On this target, one arginine stands out: it lies on a strand beside a methionine, a positive charge set into a largely hydrophobic surface. The target is a PepSY domain-containing protein from Erwiniaceae, and the sequence shown may be one domain of it.

Target sequence: MMNKFVQSIFLVMTMVAVSPAHAISAAHRAALERSGCDMQNEATWCDIHKTKTQNDAHRPAADSSKSTLEAQRSDIASFLQSRVVAQPKASAFAALVEHGFMRENDGDYFKITDRSAWHVLMTFNADGTVASATVK

The binder is a minibinder of 83 residues that meets the target with two helices, called helix 1 and helix 2 here.

Starting binder sequence: SEELLNQQLRKLIEQMLAFQEMVREFTRMFTQMIEEAKEEGDPEALKALEKEKAAAIEKFFEQGQRYYSIYKEFEEKRLELLQ

The predicted pose of the binder on its target:
Amino acid sequence: MMNKFVQSIFLVMTMVAVSPAHAISAAHRAALERSGCDMQNEATWCDIHKTKTQNDAHRPAADSSKSTLEAQRSDIASFLQSRVVAQPKASAFAALVEHGFMRENDGDYFKITDRSAWHVLMTFNADGTVASATVK
Amino acid sequence: SEELLNQQLRKLIEQMLAFQEMVREFTRMFTQMIEEAKEEGDPEALKALEKEKAAAIEKFFEQGQRYYSIYKEFEEKRLELLQ
């Protein structure tokens, strides 16, 4: 029953071999938020050097049905308020993993979407519950 | 140049999204099995399931961190080219 999922996990784990590297995520996030661009549209119609308003004026009709960067941030923020804030660590971490986040450390979970890289930054109360959780 | 870098980055994002979805599905299935073990009152099965889930998730975190390191490196280089 459990073994076929474990076998699949082992196969995936053996396929990845890459060197660690340092990252600059703040400048990248700021550029995406300022321009309203994502990885898909930056190669075509969206210009990371323009403001979101300037880019929205050129948005193709086919792209308008996609989730916006703002919509993804709002979804994550809502999830944090309902499943993470004020919860015990174990419950909060499980909810984060279930919502697609990976742990960098106890106070920093991350995930990639088609629009951006997202971080959930957390602080904790002395009793082990989540005091704050913000999306960045 | 920039076009090649964008193509490589899109492929990496697709791989990361597929990996993240696999982890989400795995986690949901393990959570369901753990809930069933709790309802059946089988403490040995519960203990084994929680141990297996935790071990697998730690390996997933290691892989996810490696993916994310590469992603951040590519994004930094792409932003430099766009300046």

The arginine is Arg103 of the target. In the starting design, Glu58 of the binder formed a salt bridge with it, Phe61 lay against it and its neighbor Met102, and Gln65 hydrogen-bonded to its backbone. Nearby, Tyr68 of the binder covered target residues Phe110, Ile112, Ala117 and His119. Structures and changes in binding alike were computed, never measured at the bench. Each trial below was compared with the current lead, the best design up to that point.

The first trial made one swap in helix 1 of the binder, Met22 to Phe. Predicted binding after Met22 to Phe was about the same, so the starting design stayed the current lead. Met22 had rested against Val12 of the target, whereas Phe22 held no lasting contact. The modelled pose shifted, and Ile70 of the binder lost its contact with Val18. Both side chains are large and hydrophobic, which may be why so little changed.

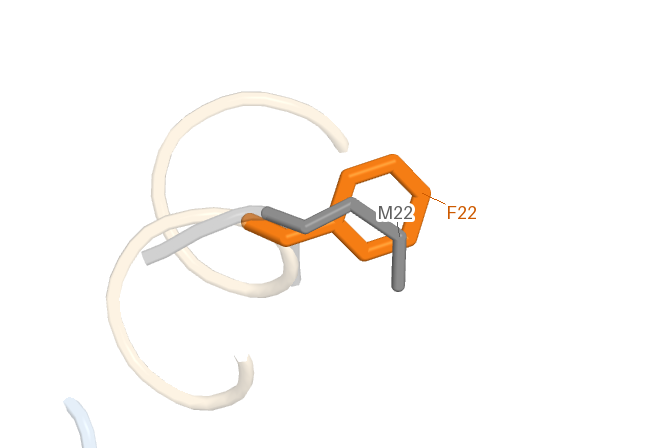
Met22 to Phe, with the old side chain in gray and the new one in orange; residues of the target are blue wherever they are drawn, but none is close enough here. In every panel, a dashed line is a polar contact in that particular model; some don't hold up in repeat predictions, and the text doesn't count them.

The next trial turned to helix 2, with Tyr67 to His. Predicted binding of the binder after Tyr67 to His was better than that of the current lead, and the swap was carried forward. Tyr67 had lain against Val16 of the target, while His67 only grazed it. Elsewhere, Gln20 of the binder gained a contact with Met102. The contacts at position 67 became weaker, so they do not explain the gain.

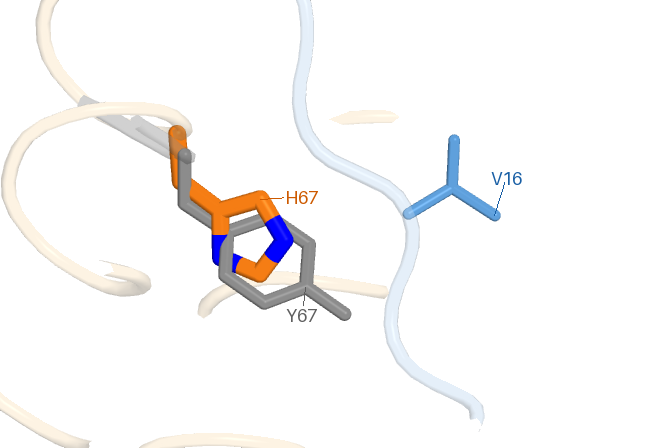
Tyr67 to His, beside Val16 of the target.

Three swaps in helix 2 came together in the third trial: Arg66 to Gln, Glu75 to Asp and Leu81 to Pro. In predicted binding, the advantage went to the current lead by a wide margin, and it stayed in place. None of the three original residues had a steady contact. Asp75 gained several, lying against Ile24 and His28 and hydrogen-bonding to both Ser25 and His28, while Gln66 made none and Pro81 only brushed His49. Proline tends to disrupt helices, so it is a plausible cause, but this trial cannot separate the three.

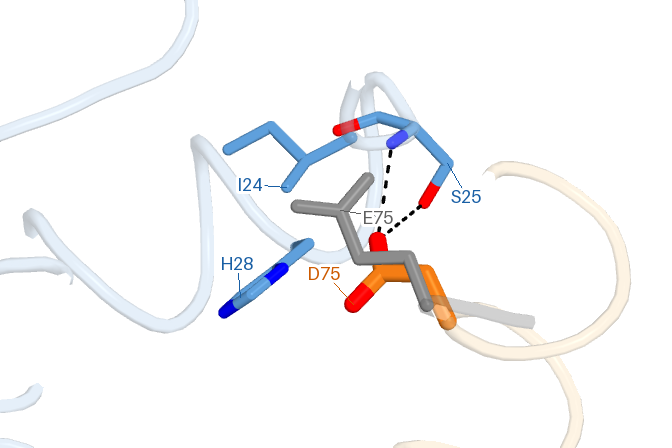
Glu75 to Asp, near Ile24, Ser25 and His28 of the target.

Met22 to Phe was then tried again, this time on the current lead with His67. With Met22 to Phe, the binder was expected to bind more tightly, and the swap was carried forward. Met22 had again been resting against Val12; Phe22 now settled against Ser8 and Ile9 of the target as the pose shifted. A bulky aromatic side chain suits a hydrophobic partner such as Ile9, which may have helped. In the first trial, Phe22 had found no such partner.

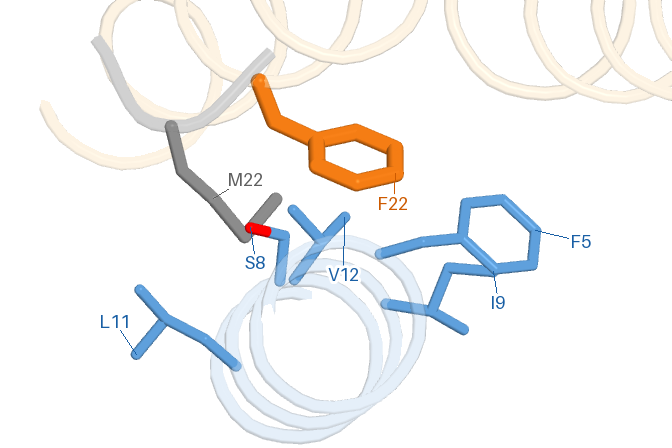
Met22 to Phe in the His67 background, with Phe5, Ser8, Ile9, Leu11 and Val12 of the target.

Asn6 to Lys was a swap near the start of helix 1. Against the target, its predicted effect was close to nil, and the current lead was kept. Asn6 had no steady contact, whereas Lys6 lay against Ala43 of the target, and Glu2 of the binder gained a hydrogen bond to His49. Lys6 formed no charge pair, which may be why its new contact added so little.

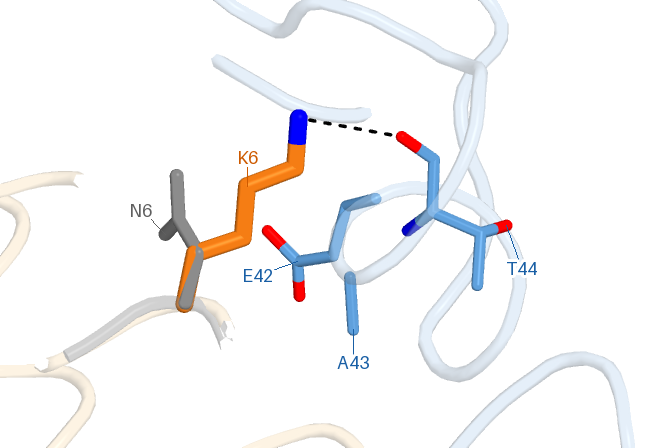
Asn6 to Lys, near Glu42, Ala43 and Thr44 of the target.

In helix 2, the following trial made the swap Phe60 to Ile. Predicted binding after Phe60 to Ile was much weaker, and the current lead stayed. Phe60 had only skimmed Met102 of the target. With Ile60 the model gave no pose reliable enough to read new contacts from. Losing the aromatic ring may matter, but so slight a contact does not account for so large a drop.

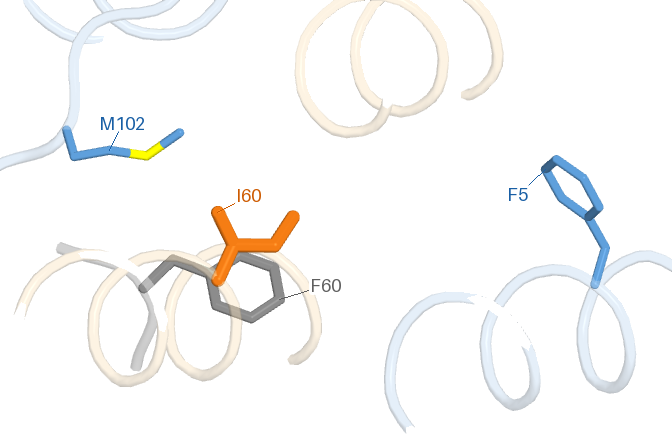
Phe60 to Ile, with Phe5 and Met102 of the target.

Another trial combined three swaps in helix 1: Leu5 to Asp, Leu9 to Trp and Met29 to Phe. Predicted binding of the binder after these swaps was far worse than that of the current lead, which was retained. Positions 5 and 9 had no steady contact before or after. Met29 had touched Phe5 of the target, but Phe29 held nothing. Tyr71 of the binder gained Ile112 while Tyr68 lost Ala117. Asp5 put a charge where a hydrophobic side chain had been, a possible cause, though the three effects cannot be told apart.

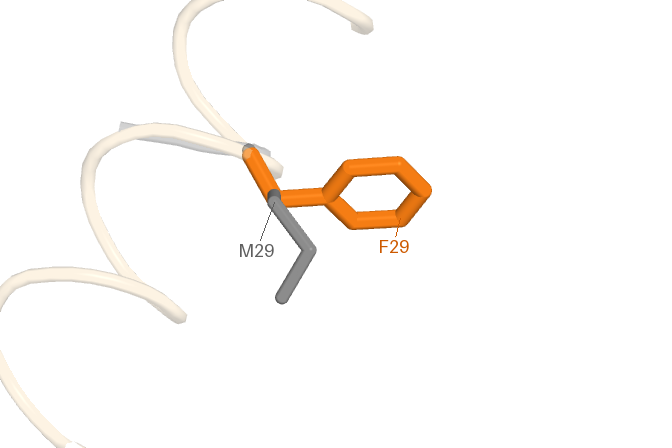
Met29 to Phe, with no target residue close enough to be drawn.

Phe26 to Gln, also in helix 1, came next. Compared with the current lead, predicted binding was roughly a tie, so the lead did not change. Phe26 had only grazed Phe5 of the target, and Gln26 made no lasting contact. With so little contact to lose, exchanging a hydrophobic side chain for a polar one probably cost little here.

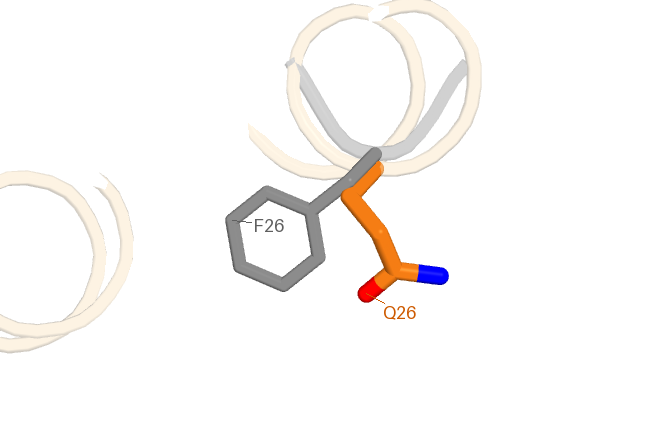
Phe26 to Gln, with no target residue close enough to be drawn.

The swap Ile13 to Glu fell in the part of helix 1 that faces Ile112 of the target. With Ile13 to Glu, the binder was expected to bind much less tightly, and the current lead was kept. Ile13 had rested on Ile112; with Glu13 no trustworthy pose emerged. A negative charge is a poor match for a hydrophobic partner, which is the likely reason.

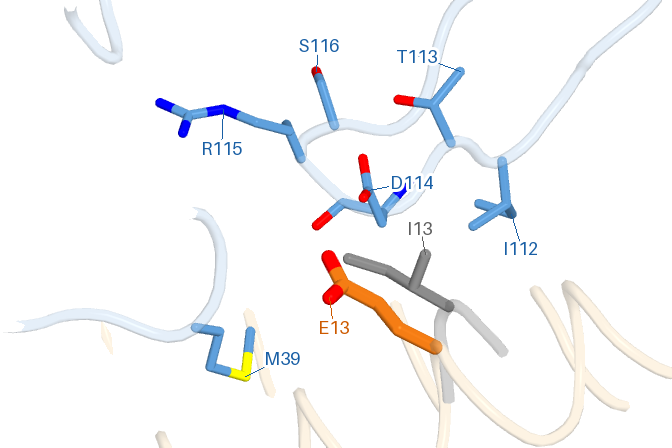
Ile13 to Glu, with Met39, Ile112, Thr113, Asp114, Arg115 and Ser116 of the target.

Arg10 to Gln changed a neighboring turn of helix 1. Against the target, the swap had almost no predicted effect, and the current lead stayed. Arg10 had just reached Ala43 of the target, and Gln10 just reached Gln40. Both side chains are polar and both contacts were faint, so a small effect is unsurprising.

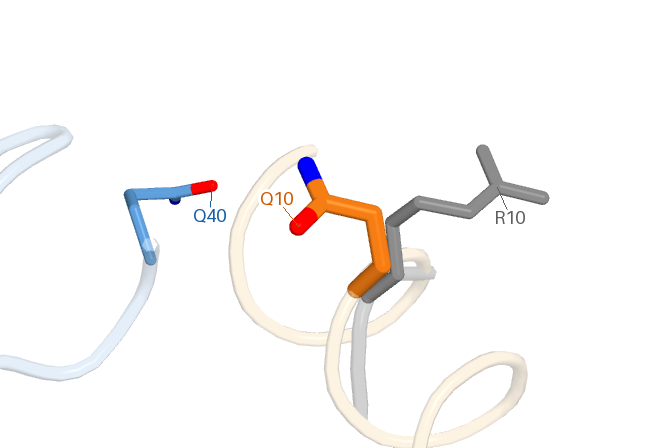
Arg10 to Gln, near Gln40 of the target.

Phe61 to Trp placed a larger ring in helix 2, beside Arg103 of the target. Predicted binding after Phe61 to Trp was much weaker, and the current lead was retained. Phe61 had lain against Val97, Met102 and Arg103; Trp61 yielded no dependable pose. Both residues are aromatic, so the extra size of Trp is the likelier problem.

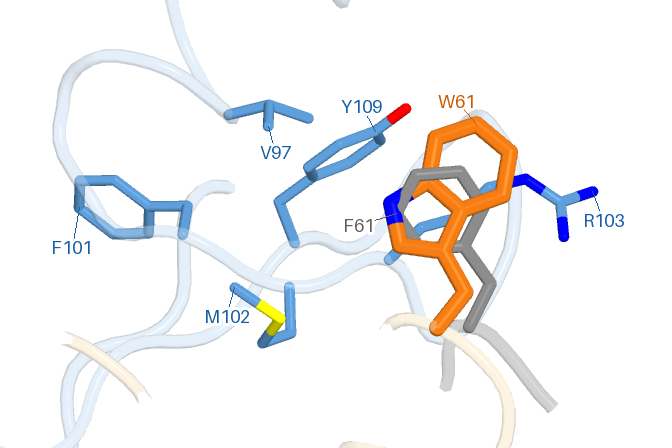
Phe61 to Trp, with Val97, Phe101, Met102, Arg103 and Tyr109 of the target.

Thr27 to Ser trimmed a side chain in helix 1. Predicted binding of the binder after Thr27 to Ser was better than that of the current lead, and the swap was carried forward. Thr27 had rested against Val97 of the target, while Ser27 only brushed Val97 and Glu98. The pose shifted, and Tyr71 of the binder gained Ile112. The smaller side chain may have allowed that shift, though the local contacts alone do not explain the gain.

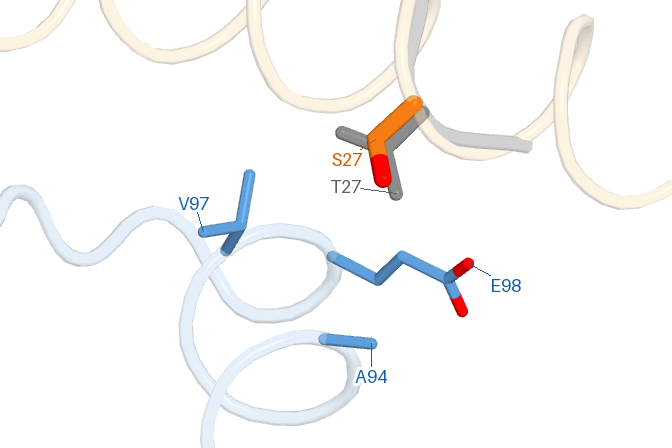
Thr27 to Ser, near Ala94, Val97 and Glu98 of the target.

Phe19 to Leu was a swap within helix 1, facing Met102 of the target. In predicted binding, the advantage went to the current lead, which stayed. Both Phe19 and Leu19 rested on Met102. The shifted pose even added contacts elsewhere: Arg10 with Ala43, Met33 with Phe5, and Phe60 with Val12. Leu is smaller and lacks the aromatic ring, which may be what was missed.

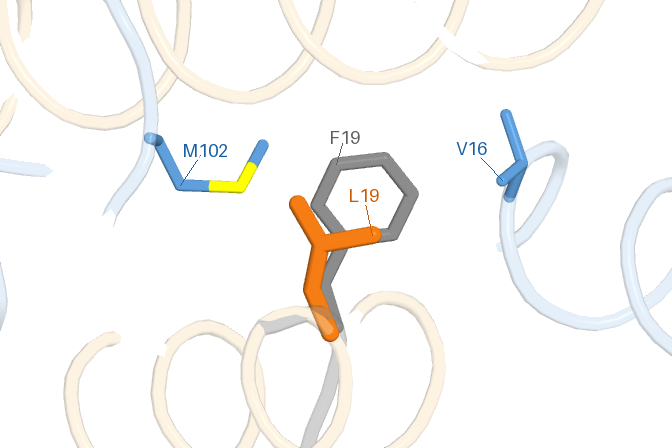
Phe19 to Leu, with Val16 and Met102 of the target.

Gln65 to Leu altered the helix 2 residue that reached the backbone of Arg103. With Gln65 to Leu, the binder was expected to bind less tightly, so the current lead was kept. Leu65 lay against Glu104 and Phe110 of the target, but the hydrogen bond to Arg103 was gone. A Leu side chain cannot hydrogen-bond, and that loss probably outweighed the new contacts.

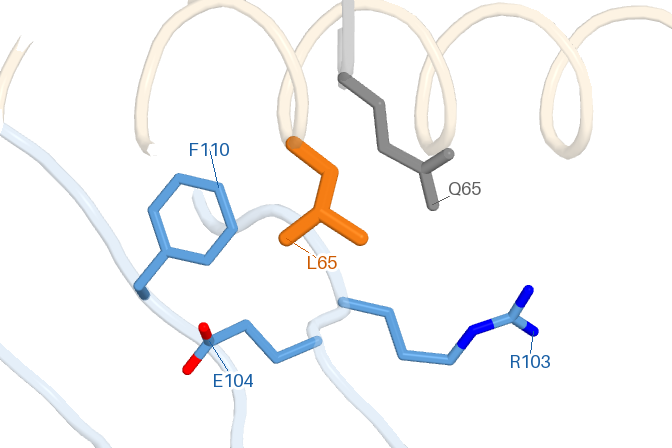
Gln65 to Leu, with Arg103, Glu104 and Phe110 of the target.

Gln20 to Glu changed a helix 1 side chain at the center of the site. Against the target, the swap was predicted to be strongly unfavorable, and the current lead stayed. Gln20 had touched Met102 and Lys111 and hydrogen-bonded to the backbone of Ile112. Glu20 gave no reliable pose. The two side chains are similar in size, so the added negative charge is the likely fault, even with Lys111 nearby.

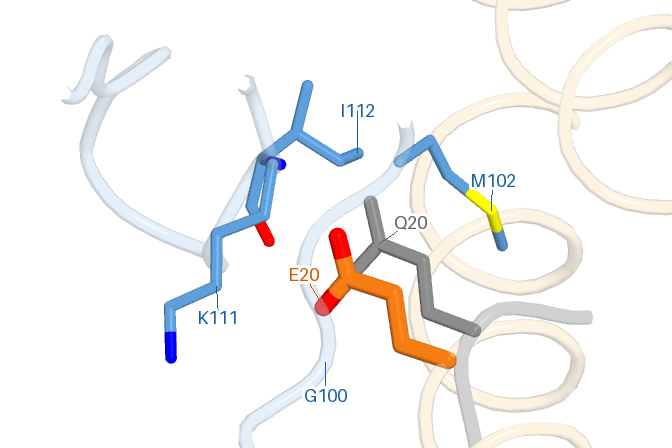
Gln20 to Glu, with Gly100, Met102, Lys111 and Ile112 of the target.

Three helix 1 swaps were then combined: Glu2 to Leu, Arg24 to Gln and Thr31 to Arg. Predicted binding after these swaps was stronger, and all three were carried forward. Position 2 had no steady contact before or after. Gln24 kept Arg24's hydrogen bond to the backbone of Glu98 and its contacts with Glu98 and His99, and added Gly100. Thr31 had hydrogen-bonded to Glu98; Arg31 formed a salt bridge with it. Arg28 of the binder also gained a hydrogen bond to the Glu98 backbone. Opposite charges make Arg31 a plausible contributor, but the credit cannot be divided.

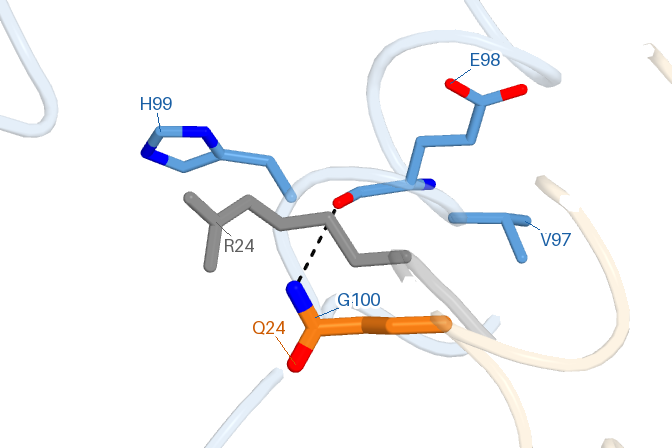
Arg24 to Gln, with Val97, Glu98, His99 and Gly100 of the target.

Tyr68 to Val shortened a helix 2 side chain at the strands. Predicted binding of the binder after Tyr68 to Val was worse than that of the current lead, which stayed. Val68 kept Phe110 of the target but lost Ile112, Ala117 and His119, including the hydrogen bond to His119. New contacts by Arg10, Ile13 and Gln65 did not make up for this. Val is smaller and its side chain cannot hydrogen-bond, which fits the result.

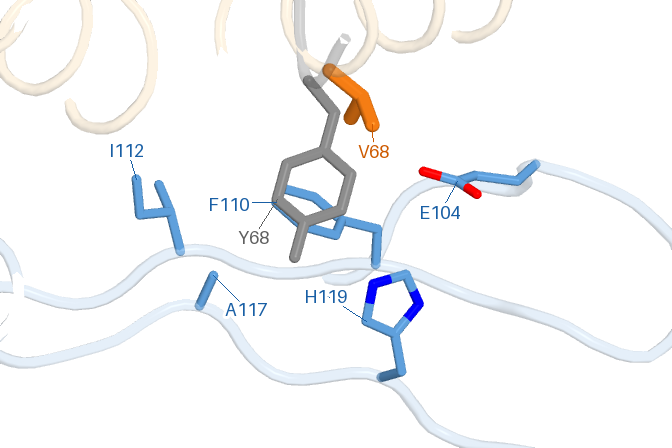
Tyr68 to Val, with Glu104, Phe110, Ile112, Ala117 and His119 of the target.

Arg66 to Lys exchanged one positive residue for another in helix 2. Compared with the current lead, predicted binding was about even, and the lead was kept. Neither side chain had a steady contact with the target, although the pose shifted. The shared charge and similar length probably explain the small effect.

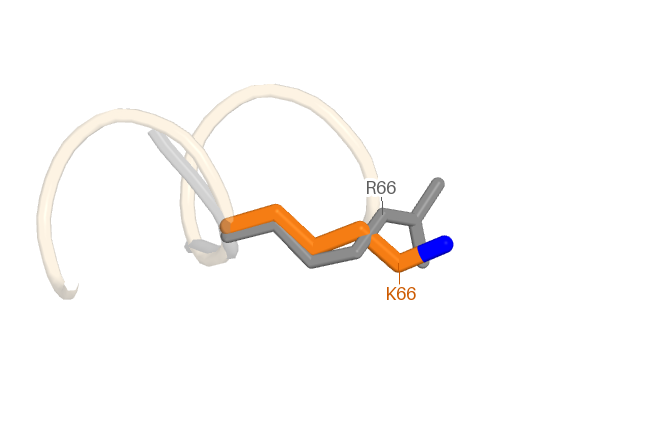
Arg66 to Lys, with no target residue close enough to be drawn.

Gln65 to Arg returned to the position facing the backbone of Arg103. With Gln65 to Arg, the binder was expected to bind about as tightly as before, so the current lead stayed. Arg65 kept the hydrogen bond to that backbone and added contacts with Glu104 and Phe110 of the target, but it also brought a like charge close to Arg103. Those gains and that cost may have offset each other.

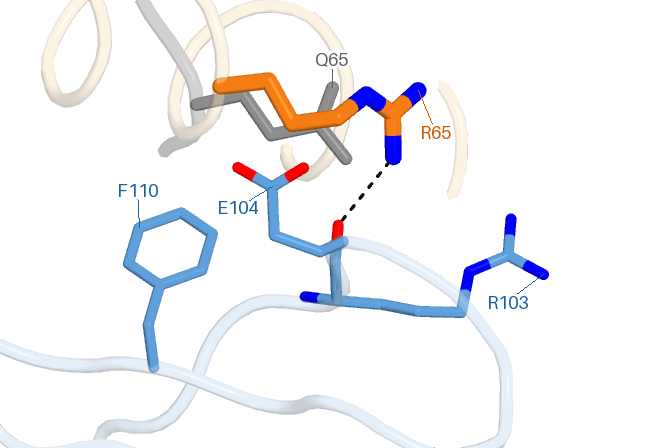
Gln65 to Arg, with Arg103, Glu104 and Phe110 of the target.

The overall best was the design carrying Leu2, Phe22, Gln24, Ser27, Arg31 and His67, and its predicted binding was far better than that of the starting design.

Best binder sequence: SLELLNQQLRKLIEQMLAFQEFVQEFSRMFRQMIEEAKEEGDPEALKALEKEKAAAIEKFFEQGQRHYSIYKEFEEKRLELLQ

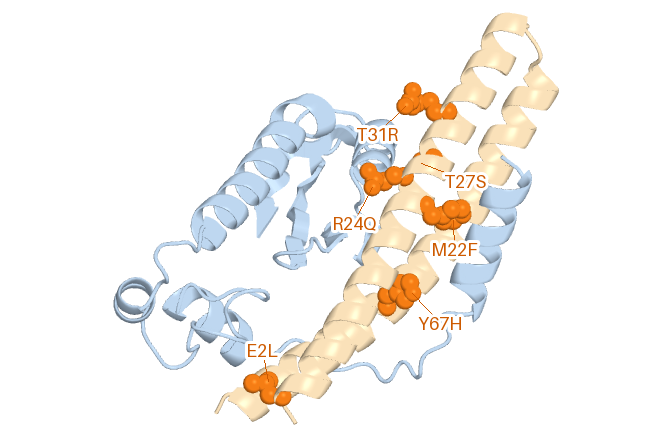
The whole complex of the best design, with the target in pale blue, the binder in pale orange and the six side chains that differ from the start as orange spheres.

What does this target want from a binder? The predictions favor a hydrophobic core with a few well-placed polar contacts. On helix 1, position 13 calls for a hydrophobic side chain against Ile112, and position 19 favors Phe over Leu at Met102. Position 20 favors neutral Gln, which reaches the backbone of Ile112. On helix 2, position 61 favors Phe over the larger Trp, and position 68 favors Tyr, which combines broad contact with a hydrogen bond to His119. Position 65 needs a side chain that can hydrogen-bond to the backbone of Arg103: Gln and Arg fared alike, and Leu did worse.

Near Glu98 of the target, Gln24 and the positive Arg31 look favorable, though they were only tested together with Leu2. Phe22, Ser27 and His67 were each favored when introduced, but none keeps a steady contact in the best design, so their reasons remain uncertain. The salt bridge from Glu58 to Arg103 persists, but position 58 was never varied.

The predictions advise against negative charge at positions 13 and 20, extra bulk at 61, and Ile at 60. Pro81 and Asp5 are also suspect, though each was tried only alongside other swaps. Positions 6, 10, 26 and 66 tolerated the single swaps tried there, so they offer freedom but no clear gain.